Researcher: The target is a bacterial polyketide cyclase. Where does our 63-residue minibinder sit on it?

Modeller: It pairs with an edge of the target's β-sheet and covers hydrophobic surfaces on neighbouring strands and helices. These structures and outcomes are all computed, so real binding may differ.

Researcher: The target sequence is: MAKNCADIRFYDNKKPELENGVRFYFKTFGFPVEAQVVEFVPPMEGKPARLAWHGWSGEENTTQRLDVHHAWLLEDLSSNRVRILTQETQNGVPAKELANTRPNPMLNGHQAWLDGLVEAATK

The starting binder is: QELLTEEEKEFRRYGKKNPESTAPLEKSVPKLPNEAKKLFKALSTKKGREEVAEASGVKDFPF

This is the structural model for those sequences.
């Protein structure tokens, strides 16, 4: 079982916060995953917030290589609602195997994380 | 009534254009009176992500 994956680590520990271009890494099932923030747009009036990162593991051009892109969009709506969109896309041999899996454990995990985000934000 | 901003339209188009070996992803638009600012802070801070991880029980993904 993986530990709490919310504990990401930063290469530049002087400012351990997300911002555009920051590199971080985390472990999943004991293996390190490299990541970099590629979109970081805090919410502004009339514009949604955007947060996206690219993650990778494995050596390029090998069957172990996995690339992921995980994106978030957060938008206040006029009806006192918040629209939340999240999507992860994956590329690589491991991604092809996962994409053919039913039920999809990545989809279920992302849905649960999204639900937890809403629960935590309402406290 | 559904309102789509240009940014939301771009987000949805991006997902359609980059689906190589994509795990099926389900978009969720919850009905709740939370500000996007609070949700963005929850994603972008260590404390926020820890609280979300605890609430969700998910251990496989950081956010």
């Amino acid at each position: 079982m993986a530990k709490n994956c919310a504990d990401i680590r930063f290469y530049d520990n002087k400012k351990p916060e997300l911002e555009n271009g920051v590199r971080f890494y985390f472990k999943t099932f004991g293996f390190p995953v490299e990541a970099q923030v590629v979109e970081f747009v805090p919410p502004m009036e009339g514009k949604p917030a955007r947060l996206a990162w690219h993650g990778w593991s494995g050596e390029e051009n090998t069957t172990q290589r996995l690339d992921v892109h995980h994106a978030w969009l957060l938008e206040d709506l006029s009806s006192n609602r918040v629209r939340i969109l999240t999507q992860e896309t994956q590329n690589g041999v491991p991604a092809k195997e996962l994409a053919n899996t039913r039920p999809n454990p990545m989809l279920n995990g992302h849905q649960a994380w999204l639900d937890g985000l809403v629960e935590a934000a309402t406290k | 009534q559904e309102l789509l901003t240009e940014e939301e339209k771009e987000f949805r188009r991006y997902g359609k254009k980059n689906p190589e070996s994509t795990a099926p992803l389900e978009k969720s638009v919850p009905k709740l009176p939370n500000e996007a600012k609070k949700l963005f802070k929850a994603l972008s801070t260590k404390k926020g992500r820890e609280e979300v991880a605890e609430a969700s029980g998910v251990k496989d993904f950081p956010f």

What does Y14R+E20D do to the binder?

Modeller: It is predicted to boost binding and becomes the working design. Tyr14 rests against target His69, whereas Arg14 forms a salt bridge with target Glu39, despite the like charge of target Arg50 nearby. On the binder's strand, Glu20 only grazes the surface, while the shorter Asp20 settles against target Lys96. Either edit could be responsible.

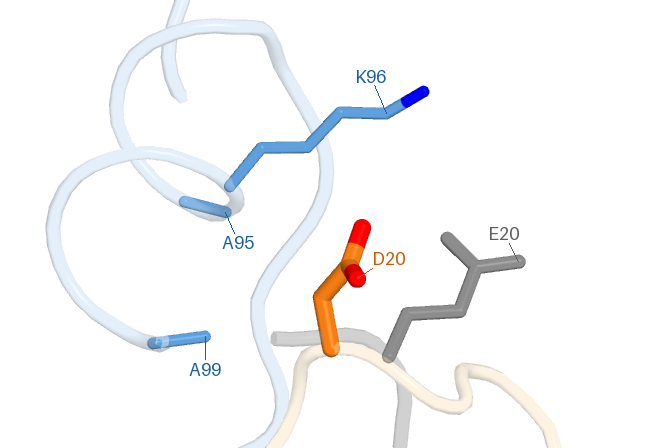
E20D near target Ala95, Lys96 and Ala99, with the old binder overlaid on the new pose, the old side chain gray, the new orange and target residues blue. The close-ups each come from a single predicted structure, whose polar contacts are dashed; the text follows the consensus of the predictions, so the two can differ.

Researcher: And E8N+S44W?

Modeller: Predicted affinity is lower, so neither edit stays. In the first helix, Asn8 loses the salt bridge Glu8 makes with target Arg83, along with contact to target Leu85. In the second, bulky Trp44 reaches target Glu17 but gives up a backbone hydrogen bond to target Leu18. Either loss may outweigh the added packing.

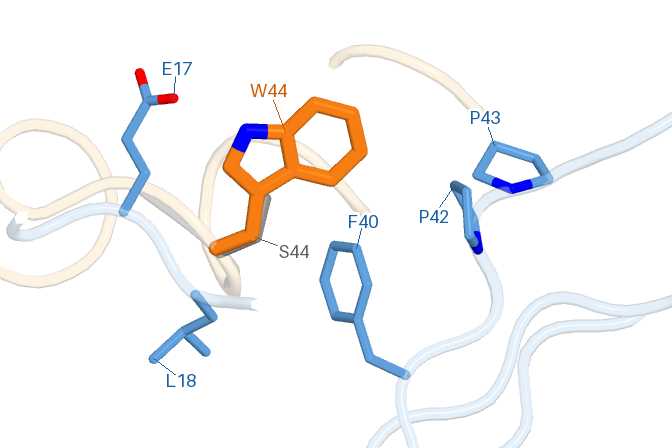
S44W beside target Glu17, Leu18 and Phe40.

Researcher: What about E2L+L43I?

Modeller: Predicted binding is about the same, and the working design stands. Near the N-terminus, Leu2 touches target Leu77 as Glu2 does. In the second helix, Ile43 meets the same target residues as Leu43: Leu51, Trp72, Trp113 and Leu117. This hydrophobic pocket seems to accept either isomer.

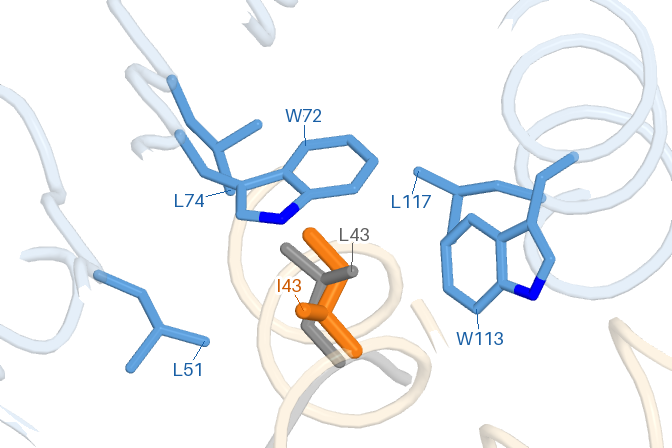
L43I among target Leu51, Trp72, Trp113 and Leu117.

Researcher: How does S28E+P62A fare?

Modeller: It roughly ties in silico and is not kept. On the strand, Glu28 replaces serine's hydrogen bonds to target Arg81 with salt bridges to target Arg81 and Arg83. In the tail, Ala62 loses proline's packing against target Phe26 and Trp53 but gains a backbone hydrogen bond to target Thr28. Gains and losses may cancel.

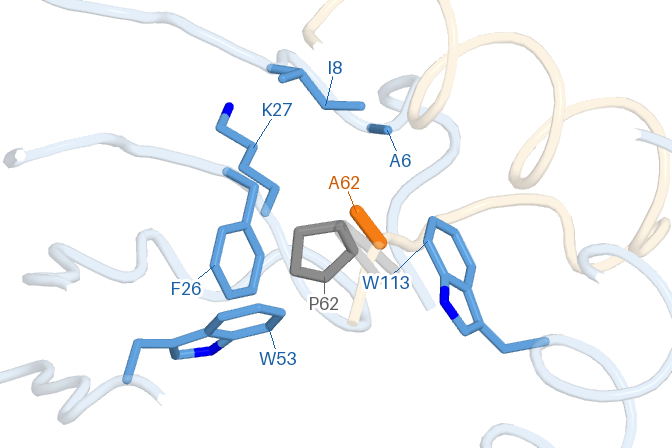
P62A near target Ile8, Phe26 and Trp53.

Researcher: What happens with L3P+K27R?

Modeller: This variant is predicted to bind more tightly, and both edits carry forward. Pro3 lacks Leu3's backbone hydrogen bond to target Arg83 here. Arg27 preserves lysine's strand pairing with target Ile84 and salt bridge with target Asp115. Those contacts don't explain the gain, though proline may stiffen the N-terminal loop.

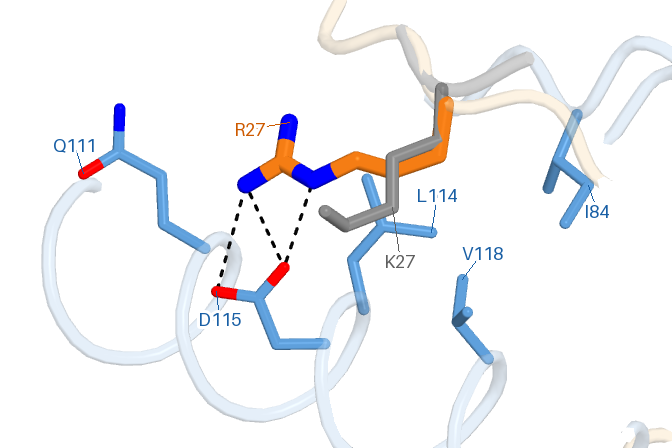
K27R beside target Ile84, Leu114, Asp115 and Val118.

Researcher: And P3S+R12A?

Modeller: Predicted affinity hardly moves, so the working design stays. Pro3 and the first helix's Arg12 only brush the target; Ser3 has no stable contact, and Ala12 just grazes target Gln87. There seems to be little to lose in either replacement.

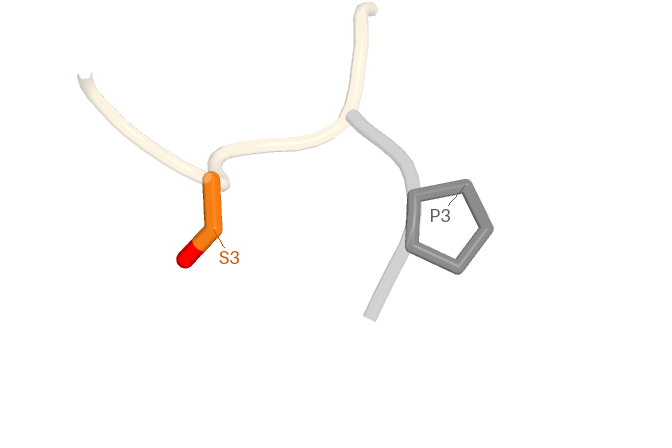
P3S, with the old binder overlaid on the new pose and no target residue close enough to draw.

Researcher: What about D20E+E26H?

Modeller: It underperforms in silico and is dropped. Both positions lie on the strand. Glu20 loses aspartate's close fit against target Ala95 and Lys96. His26 still lies against target Arg83 and Leu85, but lacks the negative charge for Glu26's salt bridge to that arginine. Both changes plausibly contribute.

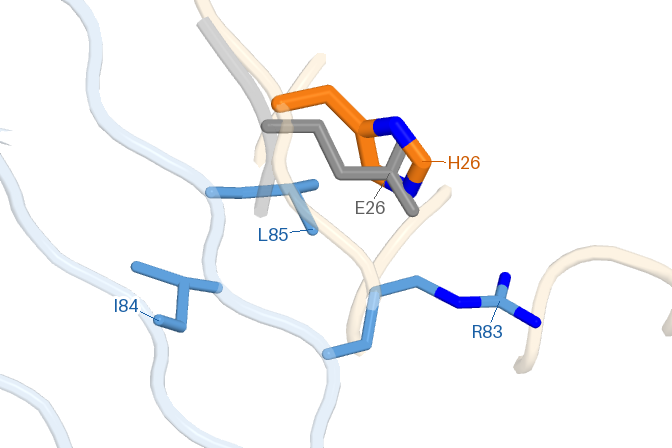
E26H beside target Arg83, Ile84 and Leu85.

Researcher: How about D20Y+P30E?

Modeller: It is predicted to diminish binding, so Asp20 and Pro30 remain. Tyr20 still meets target Ala95 and Lys96, and position 30, at the strand's end, stays peripheral. These contacts offer no clear cause. Losing an acid near the lysine, or proline's rigidity, might matter.

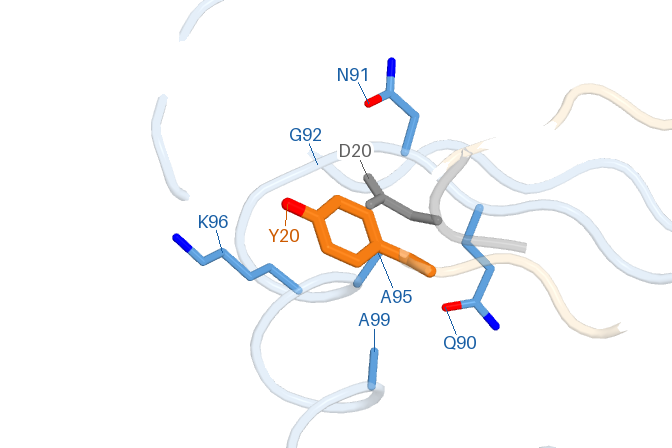
D20Y near target Gln90, Ala95 and Lys96.

Researcher: What does E2K+P24V do?

Modeller: Modelled binding is essentially unchanged, and neither edit is adopted. Lys2 lets go of target Leu77, while Val24 on the strand touches target Gln87 just as proline does. A compact nonpolar replacement appears tolerable there.

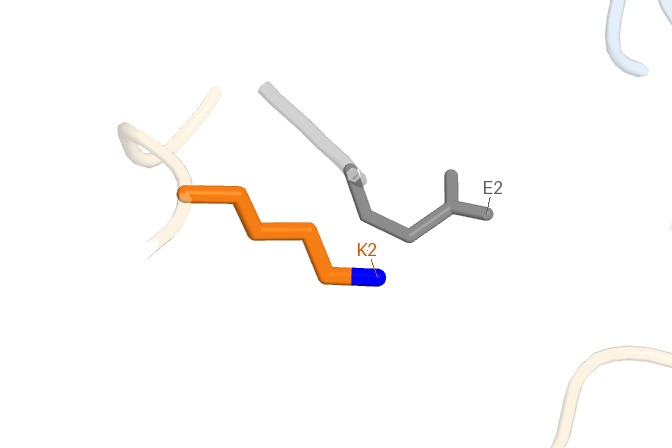
E2K, with the old binder overlaid on the new pose and no target residue near enough to show.

Researcher: And R12Y+E35L?

Modeller: Predicted affinity is higher, making this the working design. Where Arg12 scarcely reaches the sheet, Tyr12 lies against target Leu85 and Gln87. In the second helix, Leu35 keeps glutamate's contact with target Val82 and adds target Ala121. Leucine probably suits that nonpolar patch better than a charge does, although the edits cannot be credited separately.

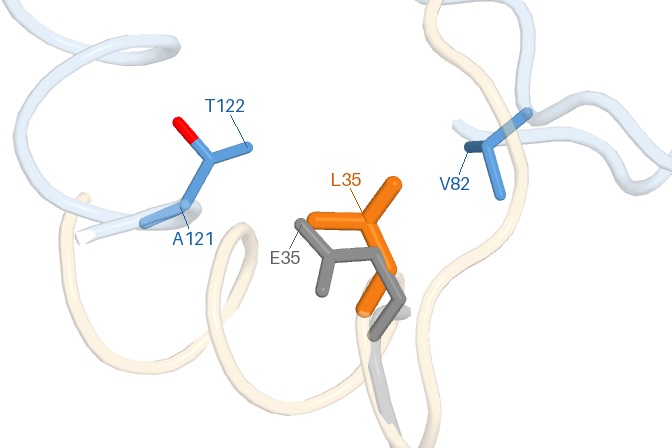
E35L beside target Val82, Ala121 and Thr122.

Researcher: What about E2L+E51V?

Modeller: It is predicted to bind more weakly and is set aside. In this working design, Glu2 hydrogen-bonds to target Ser78, Ser79 and Arg83, whereas Leu2 offers only packing. Position 51, in the third helix, skims target Ala120 either way. Since E2L also appears in a neutral variant, the cost could come from its changed surroundings or from Val51.

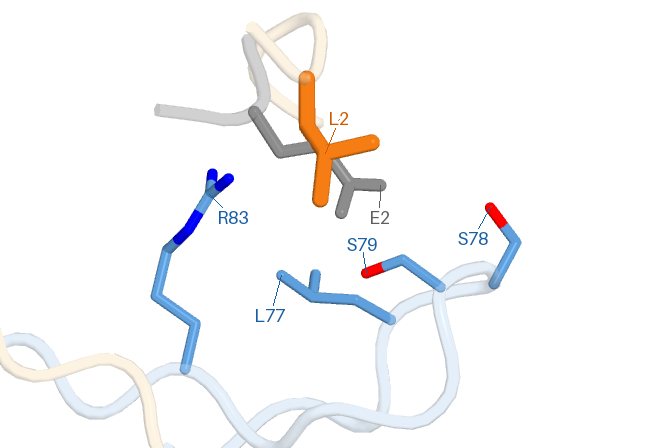
E2L near target Leu77, Ser78, Ser79 and Arg83.

Researcher: How does S21Q+L25A fare?

Modeller: It outperforms the working design in silico and replaces it. Both strand positions keep their backbone pairing. Gln21 reaches further than serine, adding contact with target Leu98 and hydrogen bonds to target Asn104 and the backbone of target Ala99. Ala25 gives up leucine's contacts with target Thr86 and Leu114. Glutamine's reach is a plausible explanation, but no variant isolates it.

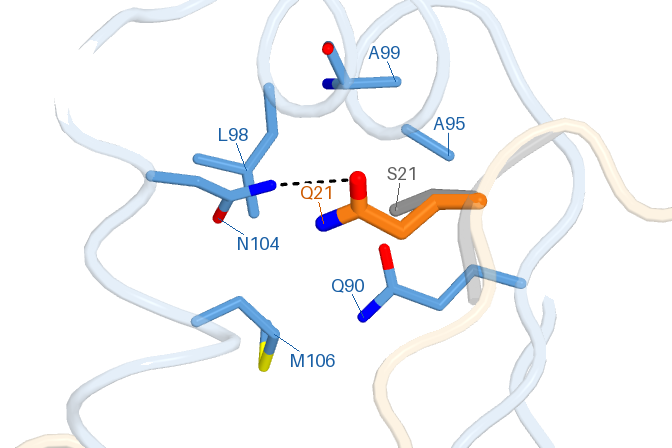
S21Q among target Gln90, Leu98, Ala99 and Asn104.

Researcher: And R14K+L43D?

Modeller: Predicted affinity is lower, so both edits are discarded. Lys14 retains the salt bridge to target Glu39. Asp43 hydrogen-bonds to target Trp113 but loses leucine's packing against that ring and target Leu51. Placing a charge in this hydrophobic pocket is the likelier cost, because one hydrogen bond seldom repays stripping water from a carboxylate.

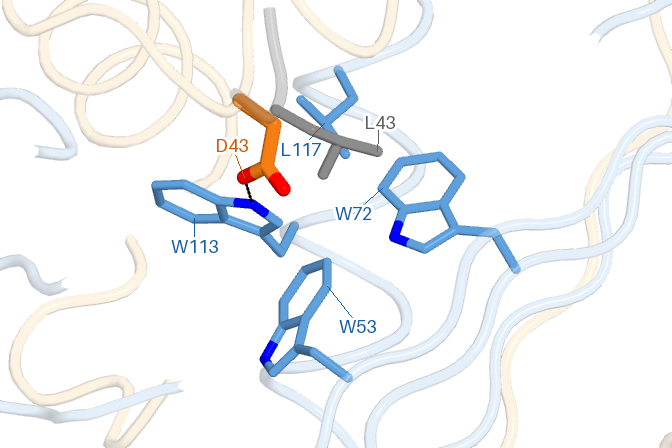
L43D among target Trp53, Trp72, Trp113 and Leu117, with the old binder overlaid on the new pose.

Researcher: What happens with L39V+A53S?

Modeller: Predicted binding stays about level, and the working design is unchanged. In the second helix, the shorter Val39 holds on to target Leu74, Ile84 and Leu117 but no longer reaches target Ala121. In the third, Ser53 adds a hydrogen bond to target Asn4. The effects may be small or offsetting.

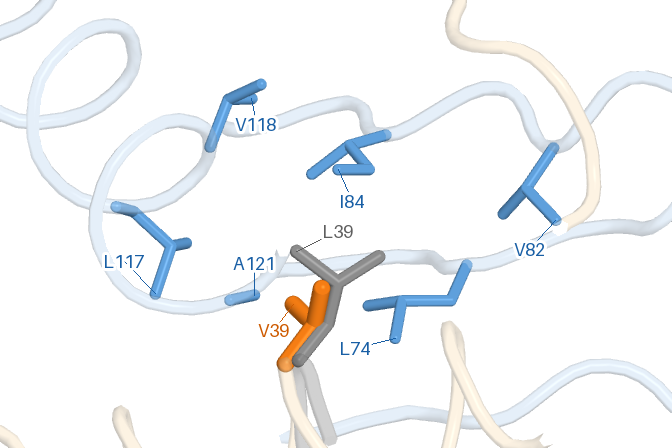
L39V near target Leu74, Ile84, Leu117 and Ala121.

Researcher: What about F11Y+Y12Q?

Modeller: The pair is predicted to diminish binding and is not kept. Tyr11 retains phenylalanine's packing and adds hydrogen bonds to the target backbone at Ala71, Leu85, Thr86 and Gln87. Gln12 loses tyrosine's fit against target Leu85 and Gln87. That loss, or the cost of burying Tyr11's hydroxyl, may outweigh the new bonds.

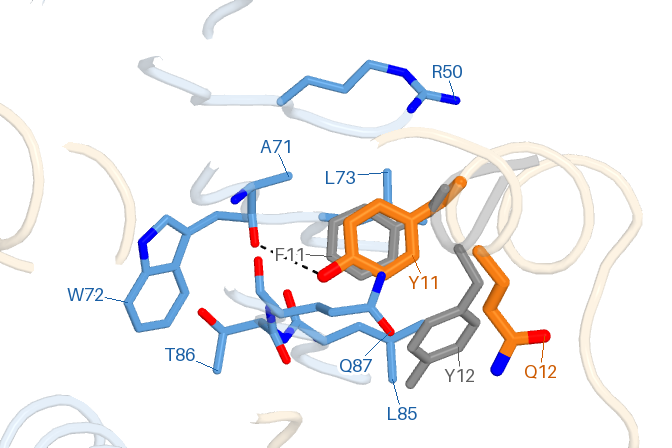
F11Y+Y12Q beside target Ala71, Leu73, Leu85 and Gln87.

Researcher: And G15I+S28D?

Modeller: It performs comparably in silico and is not carried forward. In the loop after the first helix, Ile15 gains contact with target Gln87. Asp28 trades hydrogen bonds to target Arg81 for a salt bridge with target Arg83. Meanwhile Glu2 loses contacts, so interactions seem to be redistributed without net benefit.

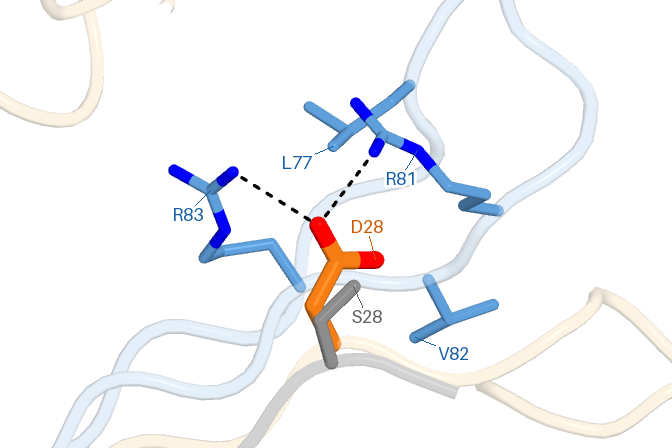
S28D near target Leu77, Arg81 and Arg83.

Researcher: Which design is best overall?

Modeller: The one carrying L3P+R12Y+Y14R+E20D+S21Q+L25A+K27R+E35L. It far outperforms the starting binder in silico, and its interface is predicted with confidence.

Its sequence is: QEPLTEEEKEFYRRGKKNPDQTAPAERSVPKLPNLAKKLFKALSTKKGREEVAEASGVKDFPF

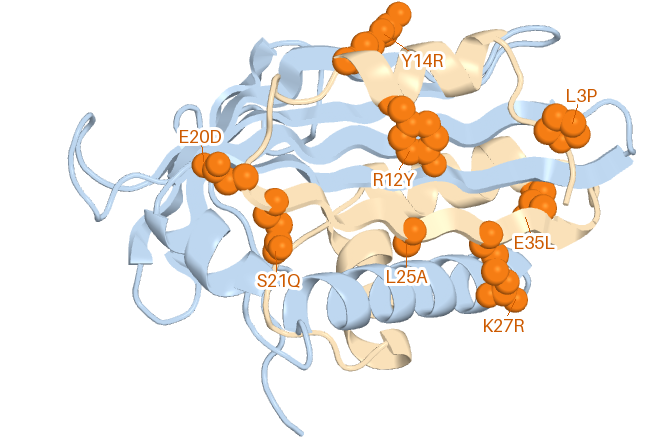
The whole final complex, with the target pale blue, the binder pale orange and side chains that differ from the start as orange spheres.

Researcher: What does this target want from a binder?

Modeller: The predictions favor a strand paired with the target's sheet, flanked by helices carrying hydrophobic side chains. Binder Phe11 and Tyr12 cover the sheet around target Leu85, while binder Leu35, Leu39, Phe40 and Leu43 supply the second helix's nonpolar face. Binder Val52, Val58, Phe61 and Phe63 gather around target Trp113, though no variant tests them.

Around that core, the favored side chains match polar partners: Arg14 with target Glu39, Asp20 near target Lys96, Gln21 with target Asn104, Arg27 with target Asp115, and Glu8 with target Arg83.

The predictions argue against a charge at binder position 43, removing the acids at 8 or 26, enlarging Asp20, or giving up the ring at 12. Extra hydrogen bonds or salt bridges alone do not ensure higher predicted affinity. Because every variant pairs two edits, each single-position preference remains an inference.